# Fitting a minibinder to the side of a four-helix bundle

The surface that concerns us lies along the helices of a four-helix bundle protein from Gammaproteobacteria. It brings together a short stretch near the start of the chain and a longer one near the end, and it offers a binder a mixture of charged, polar and hydrophobic side chains.

Here is the target: MYHEKLDVWQRSCELSVKILIETEKIKNWSFRDQLNRSGLSVPSNIAEGIEKPTMKDKVKFLYISKGSLAEVKTQIIIGEKANYLSAIFSQEVKKDVEAIDFMLTRLIRKIKAPQKTR

And here is the 74-residue minibinder we began with: DLKEILEKAIKYYANGDYDGAVDYLLSKDIDGVFAFKEENPDFAKLFKKADDLDEEQMEELAKAIIEFLEKKIQ

Folding the sequences together gives this model.
Amino acid sequence: MYHEKLDVWQRSCELSVKILIETEKIKNWSFRDQLNRSGLSVPSNIAEGIEKPTMKDKVKFLYISKGSLAEVKTQIIIGEKANYLSAIFSQEVKKDVEAIDFMLTRLIRKIKAPQKTR
Amino acid sequence: DLKEILEKAIKYYANGDYDGAVDYLLSKDIDGVFAFKEENPDFAKLFKKADDLDEEQMEELAKAIIEFLEKKIQ
């Protein structure tokens, strides 16, 4: 599948795995479940968007993925404040979220501008 | 390794492919790109609007990242 060659998809999968592993020890099921779903949604929406037939639908799903990144960041901040997550893990995820978000922004730009830039 | 990455990014830049330069650096040295972002807050605005940058702004961003990374290997 073409989306599997994208660096942004691979990195978002790694982020999702990292979250799944780290949250294993969290006793608050509601928090763990929400964070894991948000994390999984990032690469899932990238994959779905890439496979859409139109530029408009591709961009729509890539923006949904950016929304999921914002949810992850919010939940990581909450998790750190609630002492569910270490400061080190929280900082690492925040950096990953920023990187993936920027890569999504670059990908959306490429998709929206089919002719070469001047 | 960083030297090779920079050489290719500079080739993109020299050909006027500023988007290519930035995207290549992201692909190969994302940590370096984000070190640039953290150390150069004047460029934070360009990172926020990366999907709306015109060619002049992309040139400015690509040049600044390349120059920052060149200093790191010296």

On the target, the first stretch includes D7, Q10, R11 and E14, and the second runs from K95 to R109. Every structure and binding effect I describe was computed, and none was measured.

## 1. D19R

We began with D19R, in the binder's second helix, and predicted affinity fell. The mutation reversed a charge, but neither this design nor the starting one could be placed reliably on the target, so I have no contacts to explain the loss.

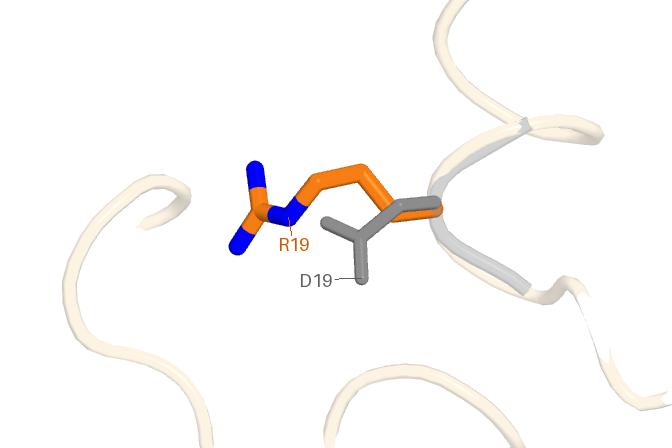
D19R is shown with the old binder laid onto the new pose, the old side chain gray and the new one orange; target residues, blue in other close-ups, are too distant to appear. Each close-up shows one of several predicted models, with close polar atoms joined by dashes; the text goes by what most predictions agree on, which may be fewer bonds.

## 2. S27E/I30Y/D51S

Next came S27E/I30Y/D51S, which by the model was less likely to bind than the starting design. Three helices changed at once and the binding arrangement remained uncertain, so we could not blame any one mutation.

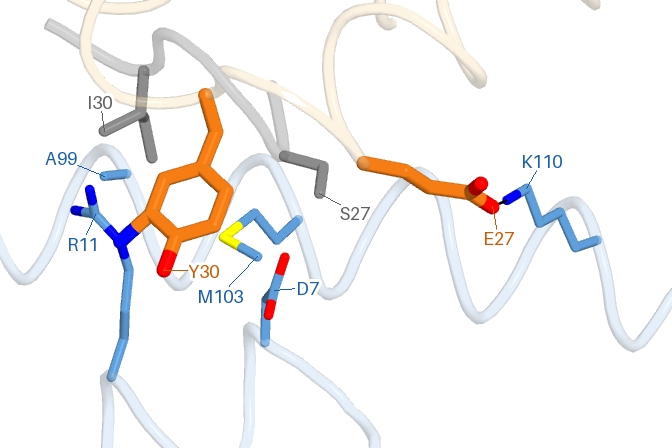
I30Y and S27E are shown with target D7, R11, A99, M103 and K110.

## 3. L26E

L26E was also expected to reduce affinity. It put a negative charge in place of a hydrophobic side chain on helix 2. That may have removed useful nonpolar surface, although there was no trustworthy complex in which to check.

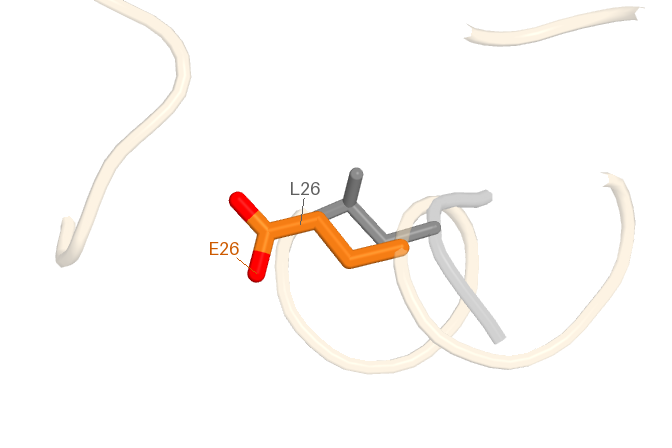
L26E is shown with the old binder laid onto the new pose and no target residue near enough to draw.

## 4. D52L

With D52L, predicted affinity stayed about the same. Trading an acid for a leucine in helix 4 left the binder without a settled position, and we kept the starting sequence.

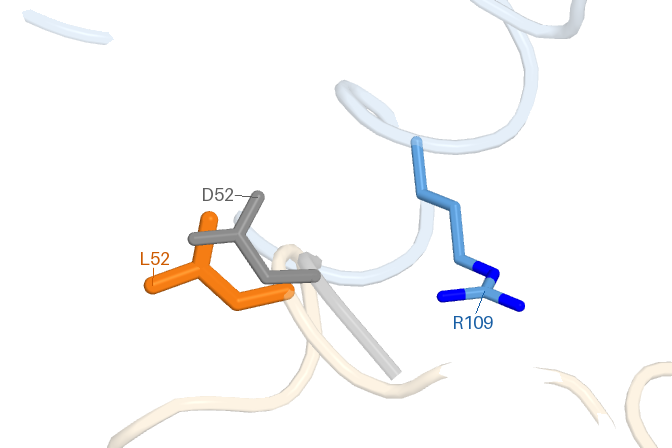
D52L is shown with target R109.

## 5. E55Q

E55Q made no appreciable difference to predicted affinity either. It removed a charge from helix 5 while preserving the side chain's size, and the docking stayed unresolved.

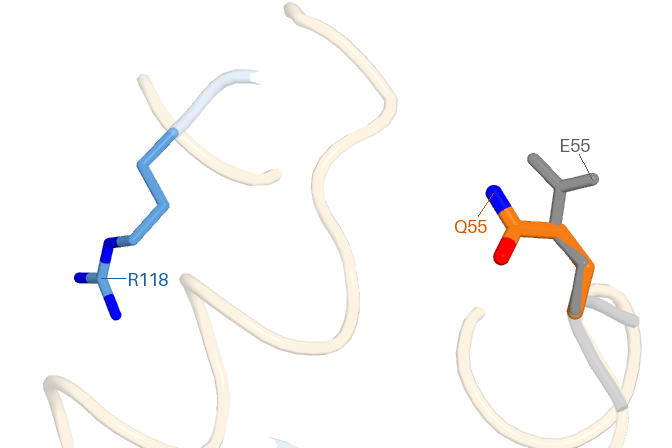
E55Q is shown with target R118.

## 6. L53R

L53R made binding less likely, by the model. A leucine in the loop between helices 4 and 5 became long and positively charged, but without a dependable pose the cause remained open.

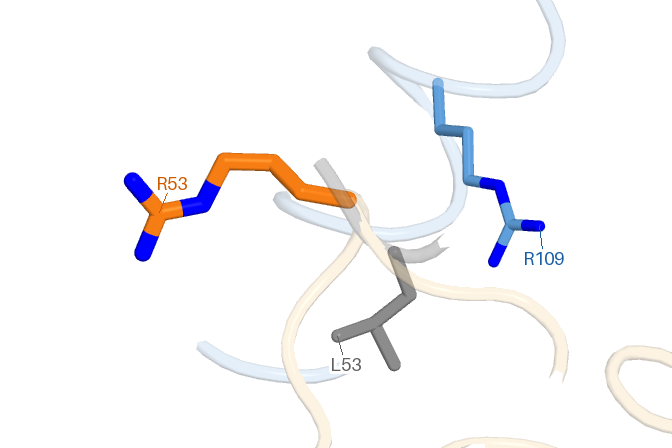
L53R is shown with target R109.

## 7. L26R

When we returned to position 26 with L26R, predicted affinity fell again. The binder's placement was still uncertain, but both charges had now fared worse than leucine, which suggested a need for hydrophobic character here. The starting sequence remained the best design so far.

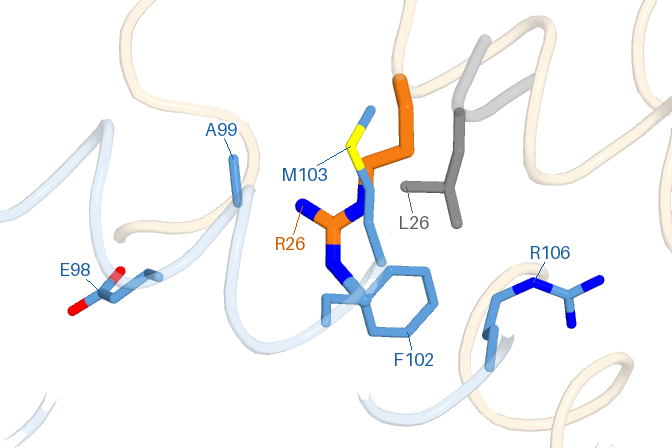
L26R is shown with target E98, A99, F102, M103 and R106.

## 8. Y24H

Y24H, also on helix 2, was expected to enhance affinity greatly. For the first time the binder took up a well-defined position, with H24 hydrogen bonding to target D7 through both its side chain and its backbone. Histidine is shorter than tyrosine and can donate a hydrogen bond from its ring, so it plausibly fitted better beside that carboxylate.

We could now see the rest of the interface, too. Binder L26 lay against target A99, F102 and M103, and binder L53 against F102, which offered a likely reason for the earlier losses with charges at those positions. We carried Y24H forward.

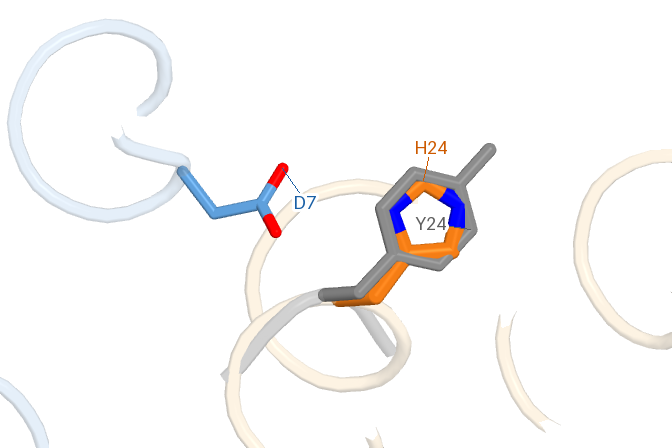
Y24H is shown with target D7, the old binder laid onto the new pose.

## 9. M58E

Adding M58E to the new best design sent predicted affinity sharply down. From helix 5, the methionine had rested against target F102 and R106. Glutamate gave up that packing for a salt bridge to R106, while binder D19 and D23 gained salt bridges to target K110 and R106, respectively.

Meanwhile, binder L26 lost touch with target A99, and the backbones of binder A50 and L53 lost their hydrogen bonds to R106. The new charge pairs apparently could not make up for the packing and backbone bonds they replaced.

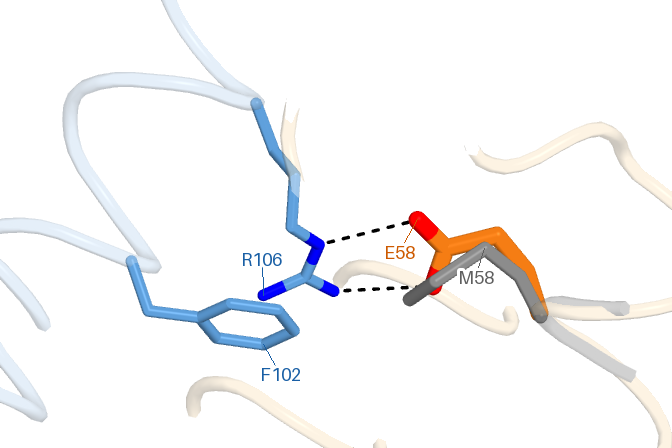
M58E is shown with target F102 and R106.

## 10. H24Y/L26W/F34W

H24Y/L26W/F34W lowered predicted affinity. The restored tyrosine only grazed target D7, and binder S27 and K28 lost their hydrogen bonds to target D7 and Q10. W26 still met target A99 and M103 but no longer F102, while W34 kept the phenylalanine's contacts with target K95 and E98. Losing the histidine probably mattered, though we could not separate its effect from those of the tryptophans.

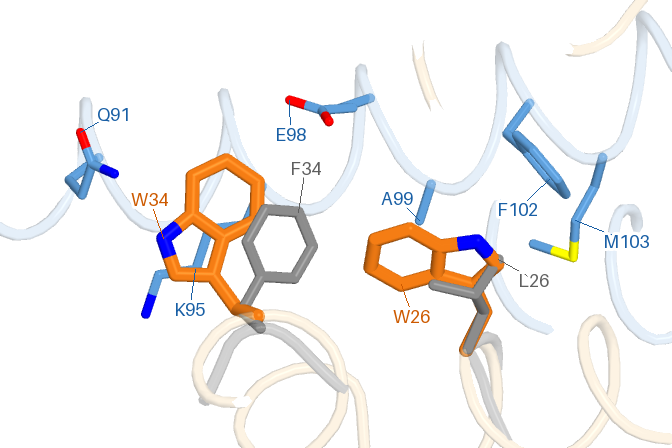
L26W and F34W are shown with target Q91, K95, E98, A99, F102 and M103.

## 11. K28R/D31E/F47V

By the model, K28R/D31E/F47V was less likely to bind than the best design so far. Arginine at 28 failed to keep the lysine's hydrogen bond to target Q10. E31 preserved the salt bridge to target K95, and V47 still touched target F102. Either the missing bond or the smaller hydrophobic side chain could have contributed, but none of these mutations was tested alone.

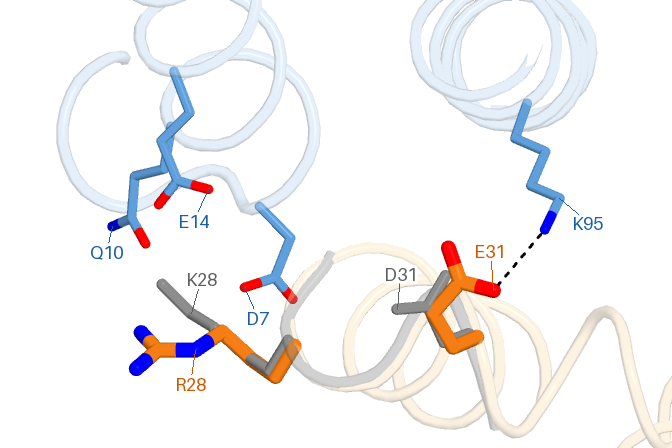
K28R and D31E are shown with target D7, Q10, E14 and K95.

## 12. L53F

L53F was expected to reduce affinity severely. Leucine had nestled against target F102 while its backbone hydrogen bonded to target R106 and R109. Phenylalanine kept the F102 contact and the R109 bond, but lost the bond to R106, and the whole binder shifted.

Binder D19 and D23 found new salt bridges to target R109 and R106, yet D23 left target M103 and binder H24 lost its backbone bond to target D7. My reading is that shape mattered in this loop, and the ring did not fit where leucine had.

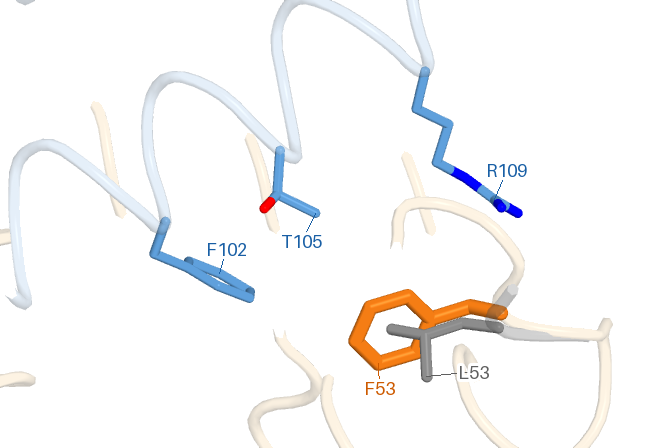
L53F is shown with target F102, T105 and R109, the old binder laid onto the new pose.

## 13. L53E

With L53E, predicted affinity also fell steeply, and the binder no longer had a reliable position. You might expect a glutamate to suit the nearby target arginines, but leucine had engaged those through its backbone and used its side chain on target F102. Arginine, phenylalanine and glutamate had now all done worse, pointing to a preference for a medium-sized aliphatic residue.

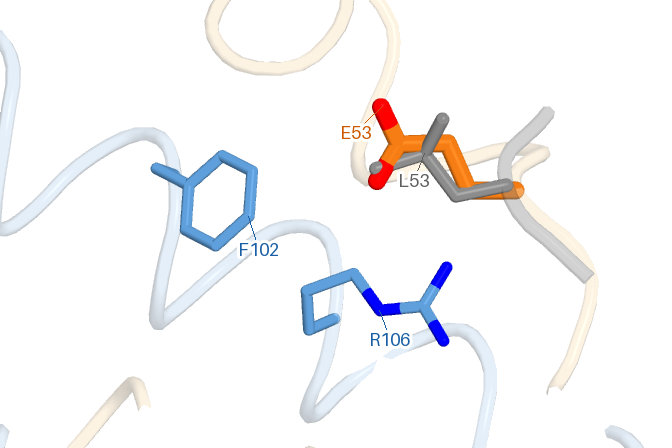
L53E is shown with target F102 and R106, the variant laid onto the earlier design's pose.

## 14. L2K/D23N/S27A

Predicted affinity rose with L2K/D23N/S27A. Position 2, on helix 1, made no lasting contact with the target before or after. N23 lay against target M103, as the aspartate had. A27 kept the serine's packing against target D7 and its backbone bond to target R11, but lost the hydrogen bond to the backbone of D7. Binder H24 also lost its backbone bond to D7, and binder D19 its contact with target K110.

The contacts therefore did not explain the gain. A neutral amide may be easier to bury beside methionine, and alanine favors a helix, but those are inferences. All three mutations joined Y24H in the best design so far.

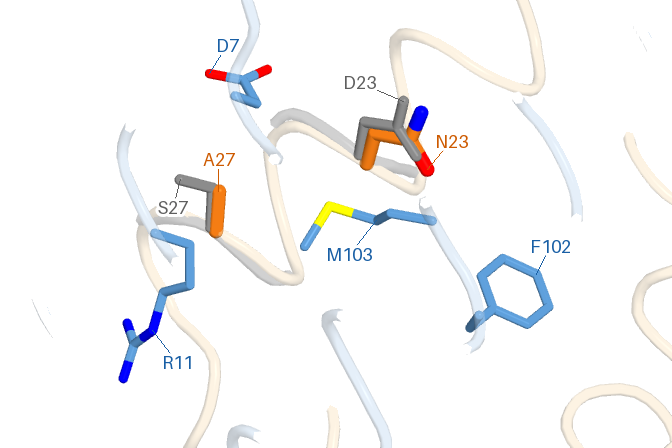
S27A and D23N are shown with target D7, R11, F102 and M103.

## 15. I30P/F34N/D51E

I30P/F34N/D51E was expected to reduce affinity. On helix 3, I30 had reached target R11, K95, D96 and A99, and F34 had covered target K95 and E98. Proline merely brushed R11 and asparagine hardly reached K95, while the salt bridges from binder D31 to K95 and from binder K37 to E98 disappeared.

Binder A27 also traded its backbone bond to R11 for packing, and E51 kept the backbone bond to target R109 but left target T105. Weaker packing along helix 3, perhaps with distortion from proline, seemed the likeliest cause, though no mutation was isolated.

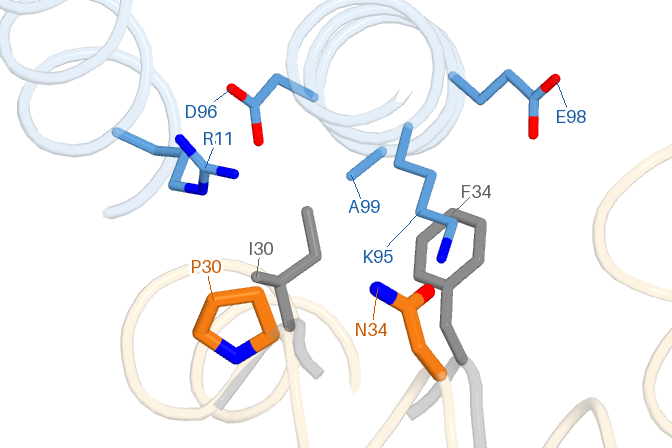
I30P and F34N are shown with target R11, K95, D96, E98 and A99.

## 16. D51Y

D51Y left predicted affinity essentially unchanged. Tyrosine retained the contact with target T105 and the backbone bond to target R109, and added packing against that arginine. The extra contact brought no evident benefit, so we kept the aspartate.

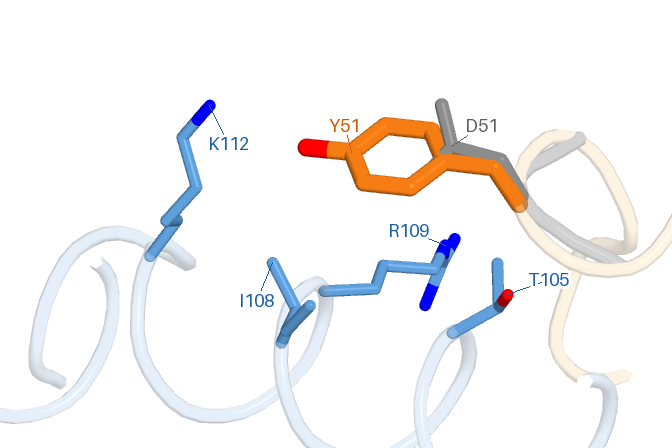
D51Y is shown with target T105, I108, R109 and K112.

## 17. F34H

The F34H design was, by the model, about as likely to bind as the best design so far. Histidine stayed against target K95 but let go of E98. Binder K37 lost its salt bridge to E98, and binder I30 its contact with target A99. Those interactions seemed dispensable here, though with nothing gained, F34 stayed.

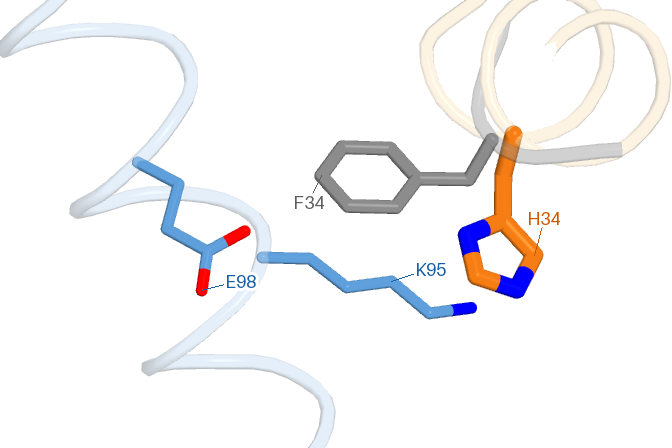
F34H is shown with target K95 and E98.

## 18. A27Y/F47L/A50M

A27Y/F47L/A50M brought a large fall in predicted affinity. Where alanine had met only target D7 and R11, tyrosine also reached Q10 and E14 and hydrogen bonded to both. However, binder H24 and K28 lost their own bonds to D7 and Q10, and binder I30 slipped off target D96.

On helix 4, L47 and M50 still touched target F102, although position 50 lost target T105. Extra bulk at 27 or 50 may have displaced more useful interactions, but the three mutations could not be judged separately.

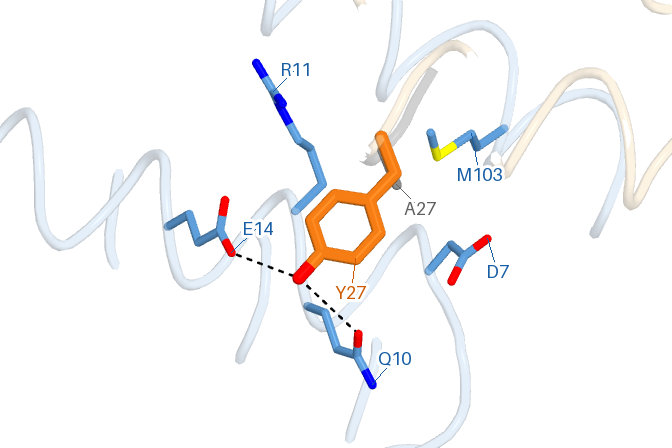
A27Y is shown with target D7, Q10, R11, E14 and M103.

## What this target wants from a binder

The best design overall was design 14, which carried L2K/D23N/Y24H/S27A and was predicted to be far more likely to bind than our starting point.

Here is its sequence: DKKEILEKAIKYYANGDYDGAVNHLLAKDIDGVFAFKEENPDFAKLFKKADDLDEEQMEELAKAIIEFLEKKIQ

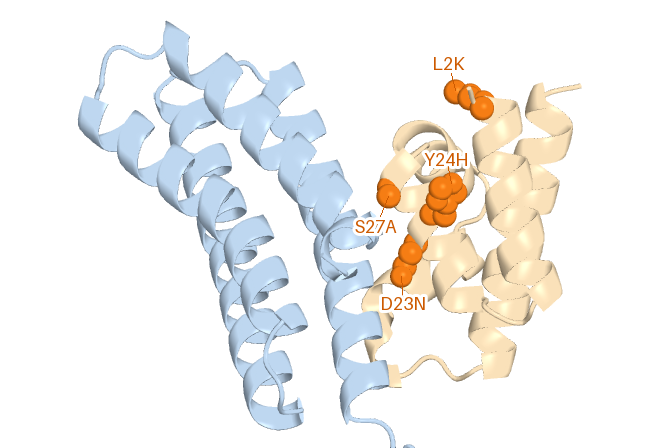
The final complex is shown with the target pale blue, the binder pale orange and the side chains of L2K/D23N/Y24H/S27A as orange spheres.

The predictions favor a hydrophobic center built around target F102, supplied by binder V22, L26, F47, A50, L53 and M58. Beside it, the backbones of binder A50, D51 and L53 hydrogen bond to target R106 and R109, and binder D19 pairs with R106.

Opposite target D7, they favor histidine at binder position 24, the only mutation that helped on its own. Nearby, a neutral N23, a small A27 and a K28 that reaches target Q10 all belong to the favored design, although the evidence for each came from combined mutations. On helix 3, the preference appears to be for a hydrophobic I30 and a ring at 34 against target K95, with an acid at 31 to pair with its charge.

The predictions argue against charges at binder positions 26 and 53, glutamate at 58 and phenylalanine at 53, and more tentatively against proline at 30 and bulk at 27 or 50. They also caution against adding salt bridges or hydrogen bonds at the expense of the fit around target F102, R106 and D7, since several designs that gained such contacts were among those whose predicted affinity fell furthest.